Scientist: What is the target, and where does the nanobody sit?

Colleague: It is a bacterial YtxH domain-containing protein. The site is mostly helical, a nonpolar patch bordered by charged side chains. All structures and binding outcomes here are computed rather than measured.

Scientist: Both chains are numbered sequentially, without antibody numbering.

The target: MGNFKRGLVLGGAVGAFLTWLNVTPQGKEMRAKILQHFEPLYNELKASIKQLEGPTQEMWDALVERAVEEYGNKKELAEEVKNNLMKELKKKWLQLAKELKK

The starting binder: QVQLVESGGGVVQPGRSLRLSCAASGFTFMLLFAGWYRQAPGKQRELVASIIEPGEATNYADSVKGRFTISRDNSKNTMYLQMNSLKPEDTAVYYCATAALESFGIDVYWGQGTQVTVSS

Here is the predicted structure of the unmutated complex.
Amino acid sequence: MGNFKRGLVLGGAVGAFLTWLNVTPQGKEMRAKILQHFEPLYNELKASIKQLEGPTQEMWDALVERAVEEYGNKKELAEEVKNNLMKELKKKWLQLAKELKK
Amino acid sequence: QVQLVESGGGVVQPGRSLRLSCAASGFTFMLLFAGWYRQAPGKQRELVASIIEPGEATNYADSVKGRFTISRDNSKNTMYLQMNSLKPEDTAVYYCATAALESFGIDVYWGQGTQVTVSS
Repeated sequence: MGNFKRGLVLGGAVGAFLTWLNVTPQGKEMRAKILQHFEPLYNELKASIKQLEGPTQEMWDALVERAVEEYGNKKELAEEVKNNLMKELKKKWLQLAKELKK
Repeated sequence: QVQLVESGGGVVQPGRSLRLSCAASGFTFMLLFAGWYRQAPGKQRELVASIIEPGEATNYADSVKGRFTISRDNSKNTMYLQMNSLKPEDTAVYYCATAALESFGIDVYWGQGTQVTVSS
């Protein structure tokens, strides 16, 4: 029963996309590229946002959008990969905001 | 080299208005963020108002909503803070700040500050 949980069935468009990523060669390759680039990009953006006093979610989202576009163009990433990197990096705000309060 | 110069501070009576200006020079890349911070005596510096480049979304601290308005004039490379209905608790040094996109990350620049004093 692996990691393909009933949430994929209930998740609508997002669930279908995650299912596709896991069951096709193209989907597995895309997922691998997302995982390969996520952590290095997150670490660079985290260092950048720490220069601001009192950063907001809107500031983080704007930084993510601009950085992923530039980074993805330099790495020649597909648009679907860039869009998913943006989505996942934006989700990190909740964790990052807690860390910045310290 | 990037420079930010604030102006427009001063001493005013409660209920009056002031307009602060922040002139920027030396930028070679698109700005991500522009904003005003303030620091009152004995307090931590706080964000008062901001503009974020994509979509020009504005944000305000609760204490100034409805009284302060941030704006900018890209043709003059200048940001403004219109401060209406000023109160003694608005007394502070006001700083402008910008975040410029530099290749992959950002660099943050600060002005030297301008004093605003609201007292009778």

The first trial makes E102->S and I106->L in CDR3. E102 has no steady contact, while I106 rests against target S48 and L52, its backbone hydrogen-bonding to S48 and Q51. Does the binder become less sticky?

Colleague: No, it is predicted to be about equally sticky, so the start remains the running best. L106 keeps those contacts and adds target L63, without evident benefit.

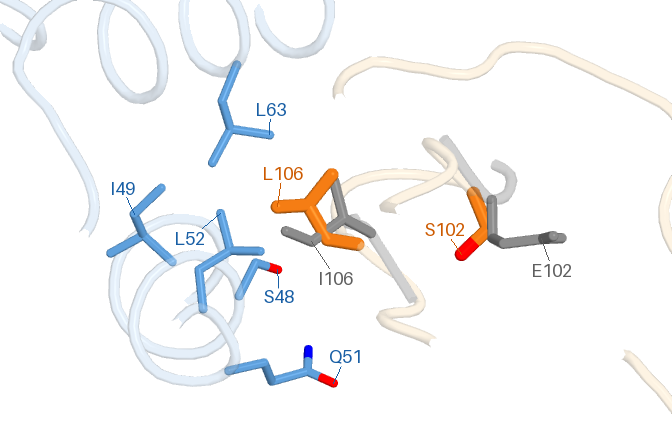
I106->L and E102->S, with old side chains gray, new ones orange, and target residues including S48, L52 and L63 blue. The close-ups each come from a single predicted structure, whose polar contacts are dashed; some don't hold up in repeat predictions, and the text doesn't count them.

Scientist: Suppose L32->V and F104->G are present. L32 in CDR1 touches target A62 and L63; F104 in CDR3 touches target L41, E44 and Y71. Is this a poorer binder?

Colleague: Yes, poorer in the prediction, and both are dropped. No reliable pose emerges. Lost nonpolar surface may be responsible, at either position.

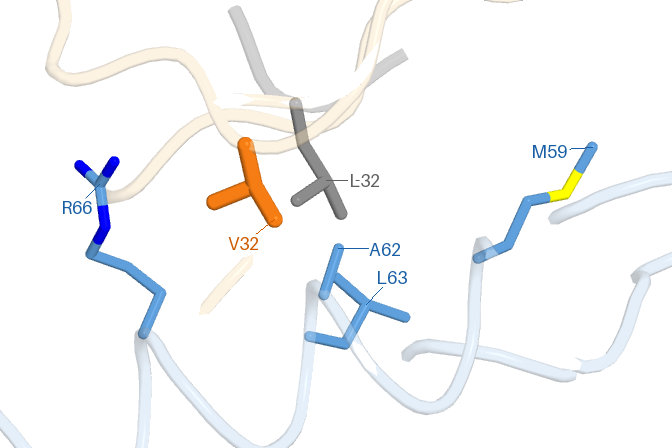
L32->V with target M59, A62, L63 and R66.

Scientist: Is F104->L with I106->L an upgrade? That replaces the ring by target L41 and Y71, and the isoleucine by target L52.

Colleague: Yes, a predicted upgrade, and both carry forward. L104 keeps the ring's partners and adds target L45, A67 and a backbone hydrogen bond to S48. Binder L106 reaches target L63, and binder L101 gains target L63 and A67. Flexible leucine may fit at 104 better than a rigid ring, though the gain belongs to the pair.

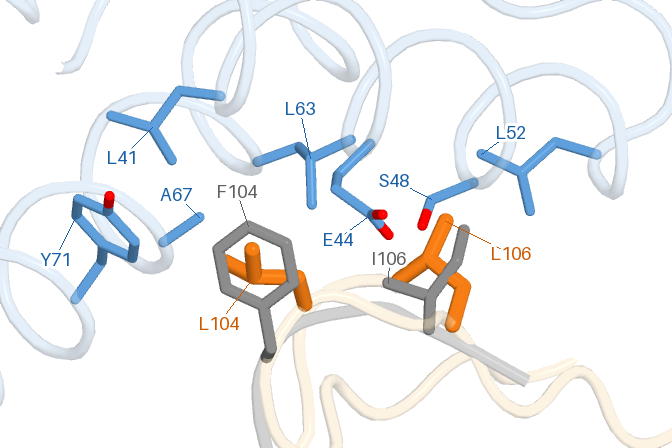
F104->L and I106->L with target L41, S48, L63, A67 and Y71.

Scientist: G105 in CDR3 only grazes target S48. Would you tag G105->K better, worse or a tie?

Colleague: Better, as modelled, and it joins the running best. Lysine forms a salt bridge with target E44, so complementary charge is the likely benefit.

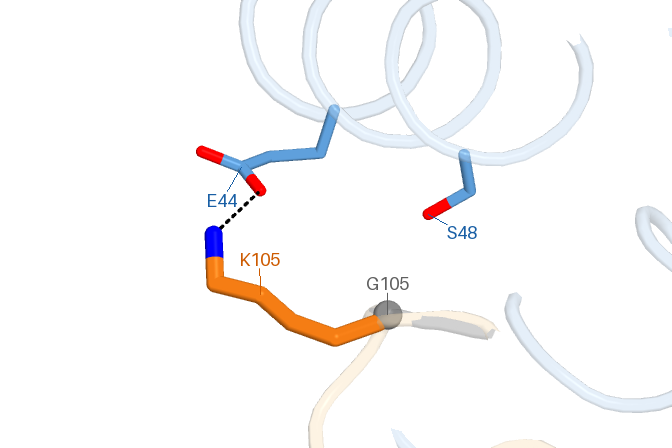
G105->K with target E44 and S48.

Scientist: In CDR1, M30 has no steady contact, and L32 now meets target A62, L63 and R66. True or false: M30->A with L32->V favors binding.

Colleague: False; predicted binding is about unchanged, and neither is kept. A30 brushes target R66, while V32 loses that residue but retains target A62 and L63. Covering those two may be enough.

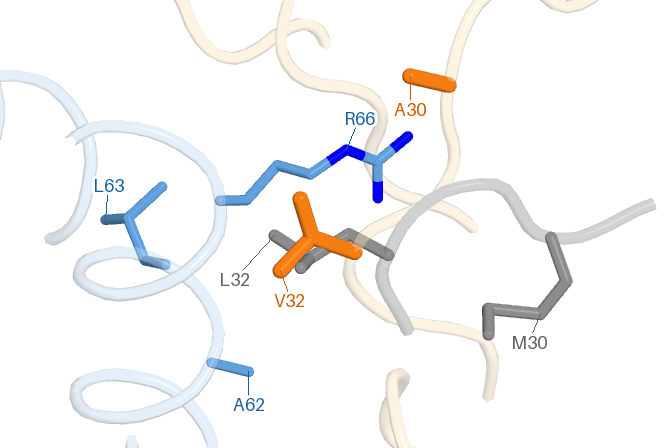
L32->V and M30->A with target A62, L63 and R66.

Scientist: F33 in CDR1 started against target L52 and M59, and L101 in CDR3 lies against target L63, R66 and A67. Do F33->E and L101->T make the binder less sticky?

Colleague: Yes, far less sticky by prediction, so both are discarded. There is no dependable pose to inspect, but polar replacements probably suit these largely nonpolar partners poorly.

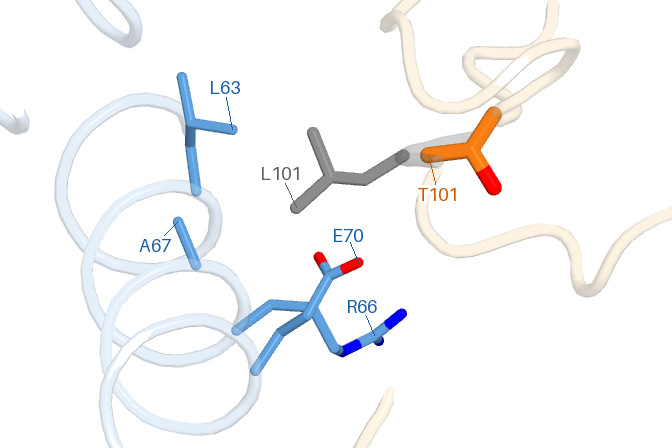
L101->T laid onto the earlier design's pose, with target L63, R66, A67 and E70.

Scientist: Suppose the binder has L32->M and E53->L. L32 contacts target A62, L63 and R66, while binder E53 in CDR2 skims target A62 and R66. Is it poorer?

Colleague: No, it is predicted to be better, and becomes the running best. M32 keeps the same partners, and L53's backbone hydrogen-bonds to target R66. Binder F33 gains target A62, and binder L106 gains target I49. The loops may settle more snugly, but neither substitution can take sole credit.

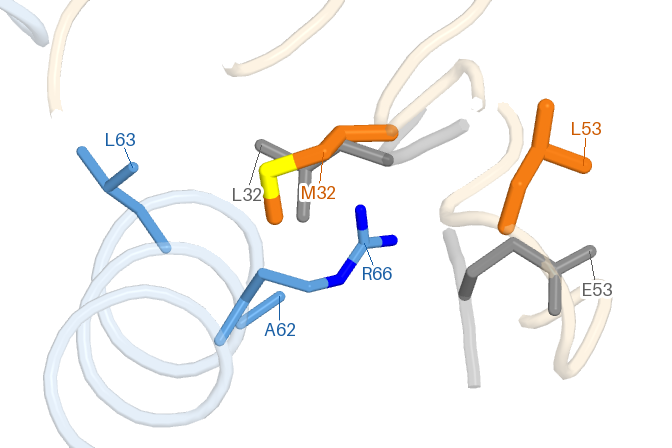
Binder L32->M and E53->L with target A62, L63 and R66.

Scientist: Is P54->K with V108->I an upgrade? P54 in CDR2 grazes target R66, and V108 in CDR3 sits against target Q51 and L52.

Colleague: No, a predicted downgrade, so neither stays. K54 finds no steady partner, and I108 keeps valine's. Some contacts appear elsewhere, but binder L53 loses its hydrogen bond and binder L106 loses target I49 and L63. Either substitution might displace its neighbors.

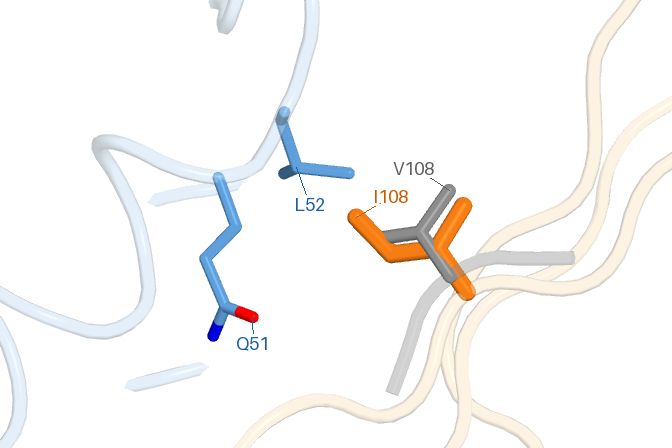
V108->I with target Q51 and L52.

Scientist: Now pair V108->I, at that same Q51 and L52 patch of the target, with A100->V, at a CDR3 position lacking steady contact. Better, worse or tie?

Colleague: Worse, as computed, and not kept. Neither gains a partner, and binder L106 again loses target I49. Both trials with I108 fare worse, which suggests its extra bulk is unwelcome, without isolating it.

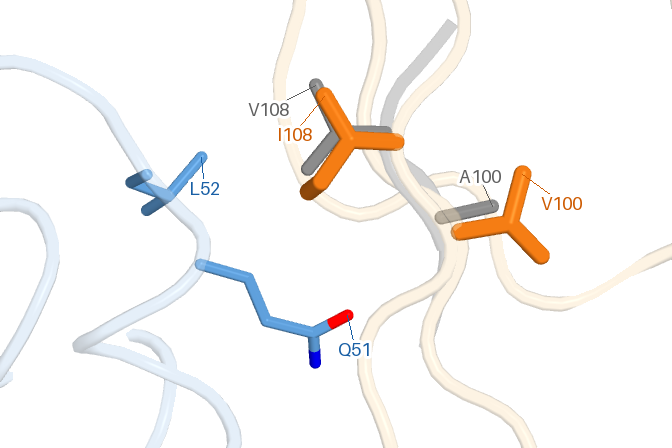
V108->I and A100->V with target Q51 and L52.

Scientist: Binder M30 now brushes target R66, and binder E102 has no lasting contact. True or false: M30->A with E102->S favors binding.

Colleague: False; expected binding is about the same, and the running best stands. A30 still brushes R66 and S102 stays free, so both positions seem peripheral.

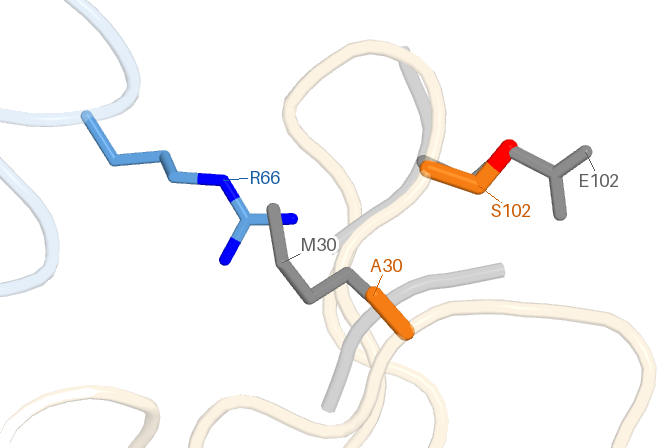
M30->A and E102->S with target R66.

Scientist: Is the binder less sticky with M32->D and L53->M? M32 covers target A62, L63 and R66, and L53's backbone bonds to that arginine.

Colleague: Yes, predicted stickiness falls sharply, and both are dropped. D32 forms a salt bridge with target R66 but gives up A62 and L63, while M53 has no steady contact. The charge pair probably cannot repay the lost packing.

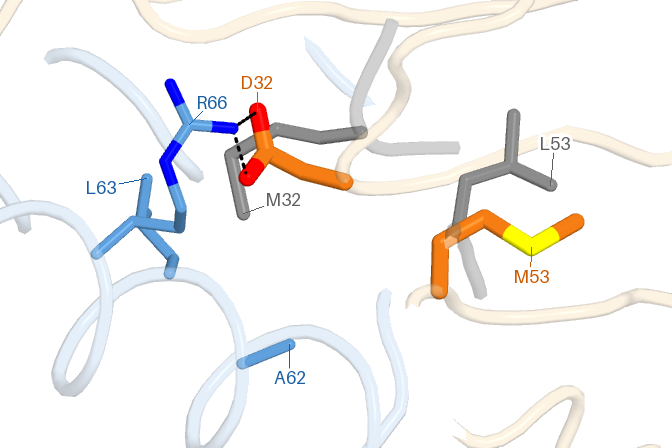
M32->D and L53->M with target A62, L63 and R66.

Scientist: Suppose instead M30->Y and M32->V, replacing the methionine that skims target R66 and the one covering target A62, L63 and R66. A poorer binder?

Colleague: No, modelled as about as good, so the running best is unchanged. Y30 leans on target R66, and V32 keeps all three partners, while backbone hydrogen bonds shift elsewhere. Position 32 apparently accepts several nonpolar shapes.

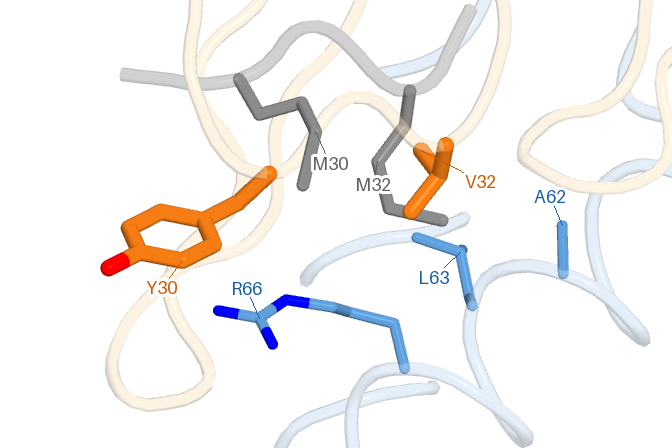
M32->V and M30->Y with target A62, L63 and R66.

Scientist: Is L31->N with L104->F an upgrade? L31 in CDR1 hardly reaches target R66; L104 nestles against target L41, E44, A67 and Y71.

Colleague: No, a computed downgrade, and both leucines stay. N31 remains marginal, while F104 loses target L41 and E44 and picks up E70. That fits leucine suiting this spot better, though N31 may contribute.

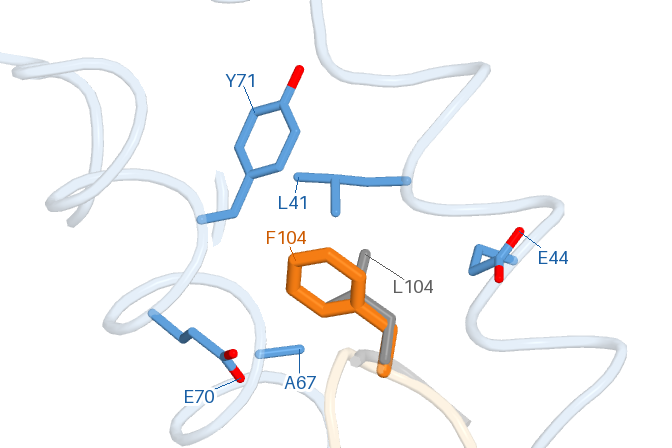
L104->F with target L41, E44, A67, E70 and Y71.

Scientist: How would you tag M30->A alone, trimming the side chain that grazes target R66: better, worse or tie?

Colleague: A predicted tie, so M30 stays. Alanine makes the same glancing contact, suggesting that methionine's length adds little.

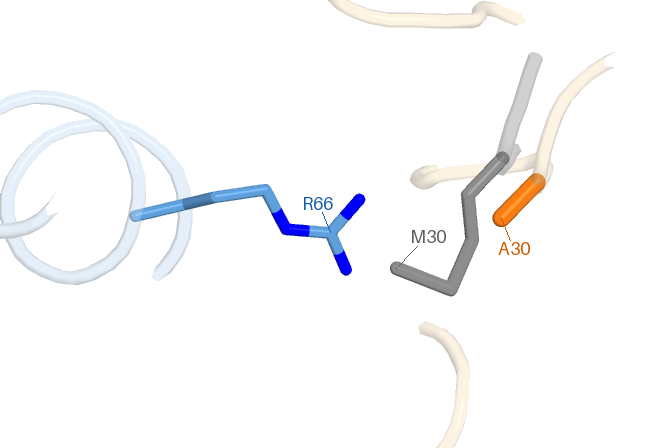
M30->A with target R66.

Scientist: True or false: K105->H with L106->F favors binding. In the running best, K105 now only brushes target S48, while L106 lies against target S48, I49, L52 and L63.

Colleague: False; the pair is predicted to disfavor binding strongly, and is discarded. H105 has no steady contact, and F106 trades target I49 for Q51. Binder L104 loses target E44 and its hydrogen bond to S48. The bulky ring may shift the loop, though losing lysine could also matter.

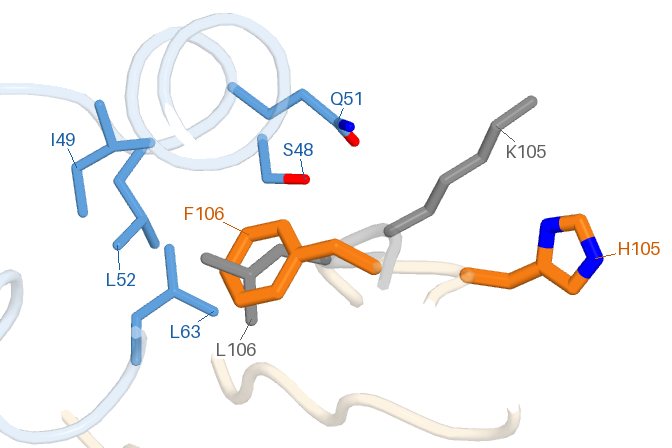
L106->F and K105->H with target S48, I49, Q51, L52 and L63.

Scientist: Does M32->E alone, replacing the methionine against target A62, L63 and R66, make the binder less sticky?

Colleague: Yes, far less in the prediction, so M32 stays. Like aspartate, glutamate makes a salt bridge with target R66 and loses A62 and L63. Here the substitution is isolated, supporting the inference that nonpolar packing matters more at 32 than pairing charges.

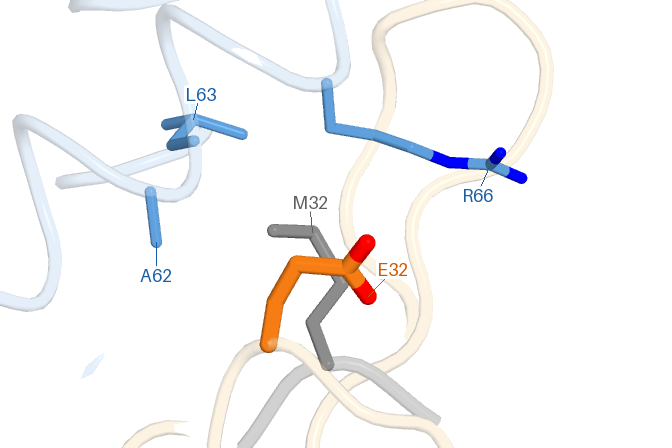
M32->E with target A62, L63 and R66.

Scientist: Suppose K105->H comes with L106->Q, replacing the lysine near target S48 and the leucine against target I49, L52 and L63. Is the binder poorer?

Colleague: Yes, predicted to be much poorer, and neither is kept. No trustworthy pose shows why. A polar amide may suit that nonpolar patch badly, but H105 appears in both this variant and the F106 one and could share the blame.

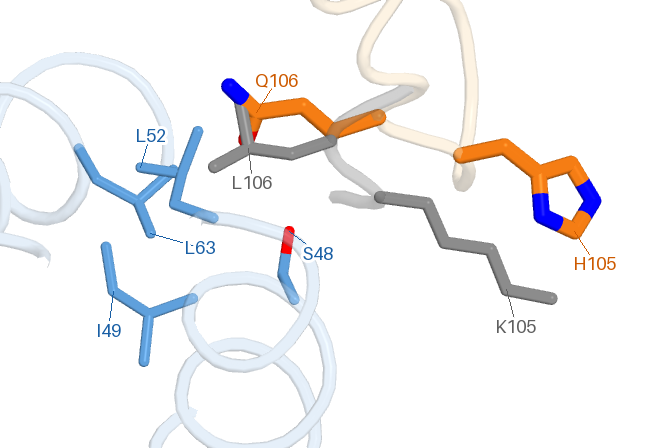
L106->Q and K105->H laid onto the earlier design's pose, with target S48, I49, L52 and L63.

Scientist: Is E102->S alone an upgrade? That binder glutamate has no steady partner.

Colleague: No, more of a sidegrade as modelled, so E102 stays. Serine also finds no partner, suggesting that this charge matters little.

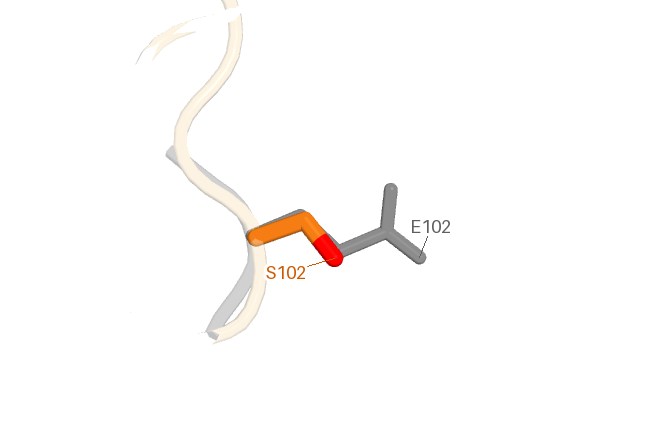
E102->S, with no target residue close enough to draw.

Scientist: Which design is best overall?

Colleague: The one carrying binder substitutions L32->M, E53->L, F104->L, G105->K and I106->L. It is predicted to bind far better than the start, with moderate confidence in its interface.

Its sequence: QVQLVESGGGVVQPGRSLRLSCAASGFTFMLMFAGWYRQAPGKQRELVASIILPGEATNYADSVKGRFTISRDNSKNTMYLQMNSLKPEDTAVYYCATAALESLKLDVYWGQGTQVTVSS

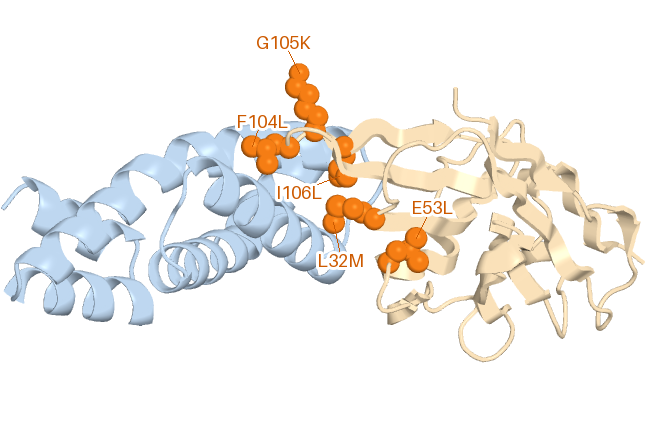
The whole final complex, target pale blue and binder pale orange, with side chains that differ from the start as orange spheres.

Scientist: So what does this target want from a binder?

Colleague: The predictions favor nonpolar coverage by side chains of fitting size. In CDR3, that means leucine at 101 against target L63 and A67, at 104 against target L41 and Y71, and at 106 against target I49, L52 and L63, with valine at 108. In CDR1, it means F33 over target L52 and M59, and a nonpolar residue such as methionine or valine at 32.

Around that core, binder I52 meets target E58, binder L53's backbone bonds to target R66, and framework Y37, R45 and W110 hold target E53, although I52 and the framework are never varied. Lysine is favored over glycine at 105, even though its salt bridge does not persist. Binder positions 30 and 102 tolerate the changes tried.

The predictions argue most clearly against an acidic residue at binder position 32, despite the nearby target arginine. With less certainty, because those substitutions come in pairs, they also disfavor polar residues at 33, 101 and 106, glycine at 104, phenylalanine at 104 or 106, histidine at 105 and isoleucine at 108.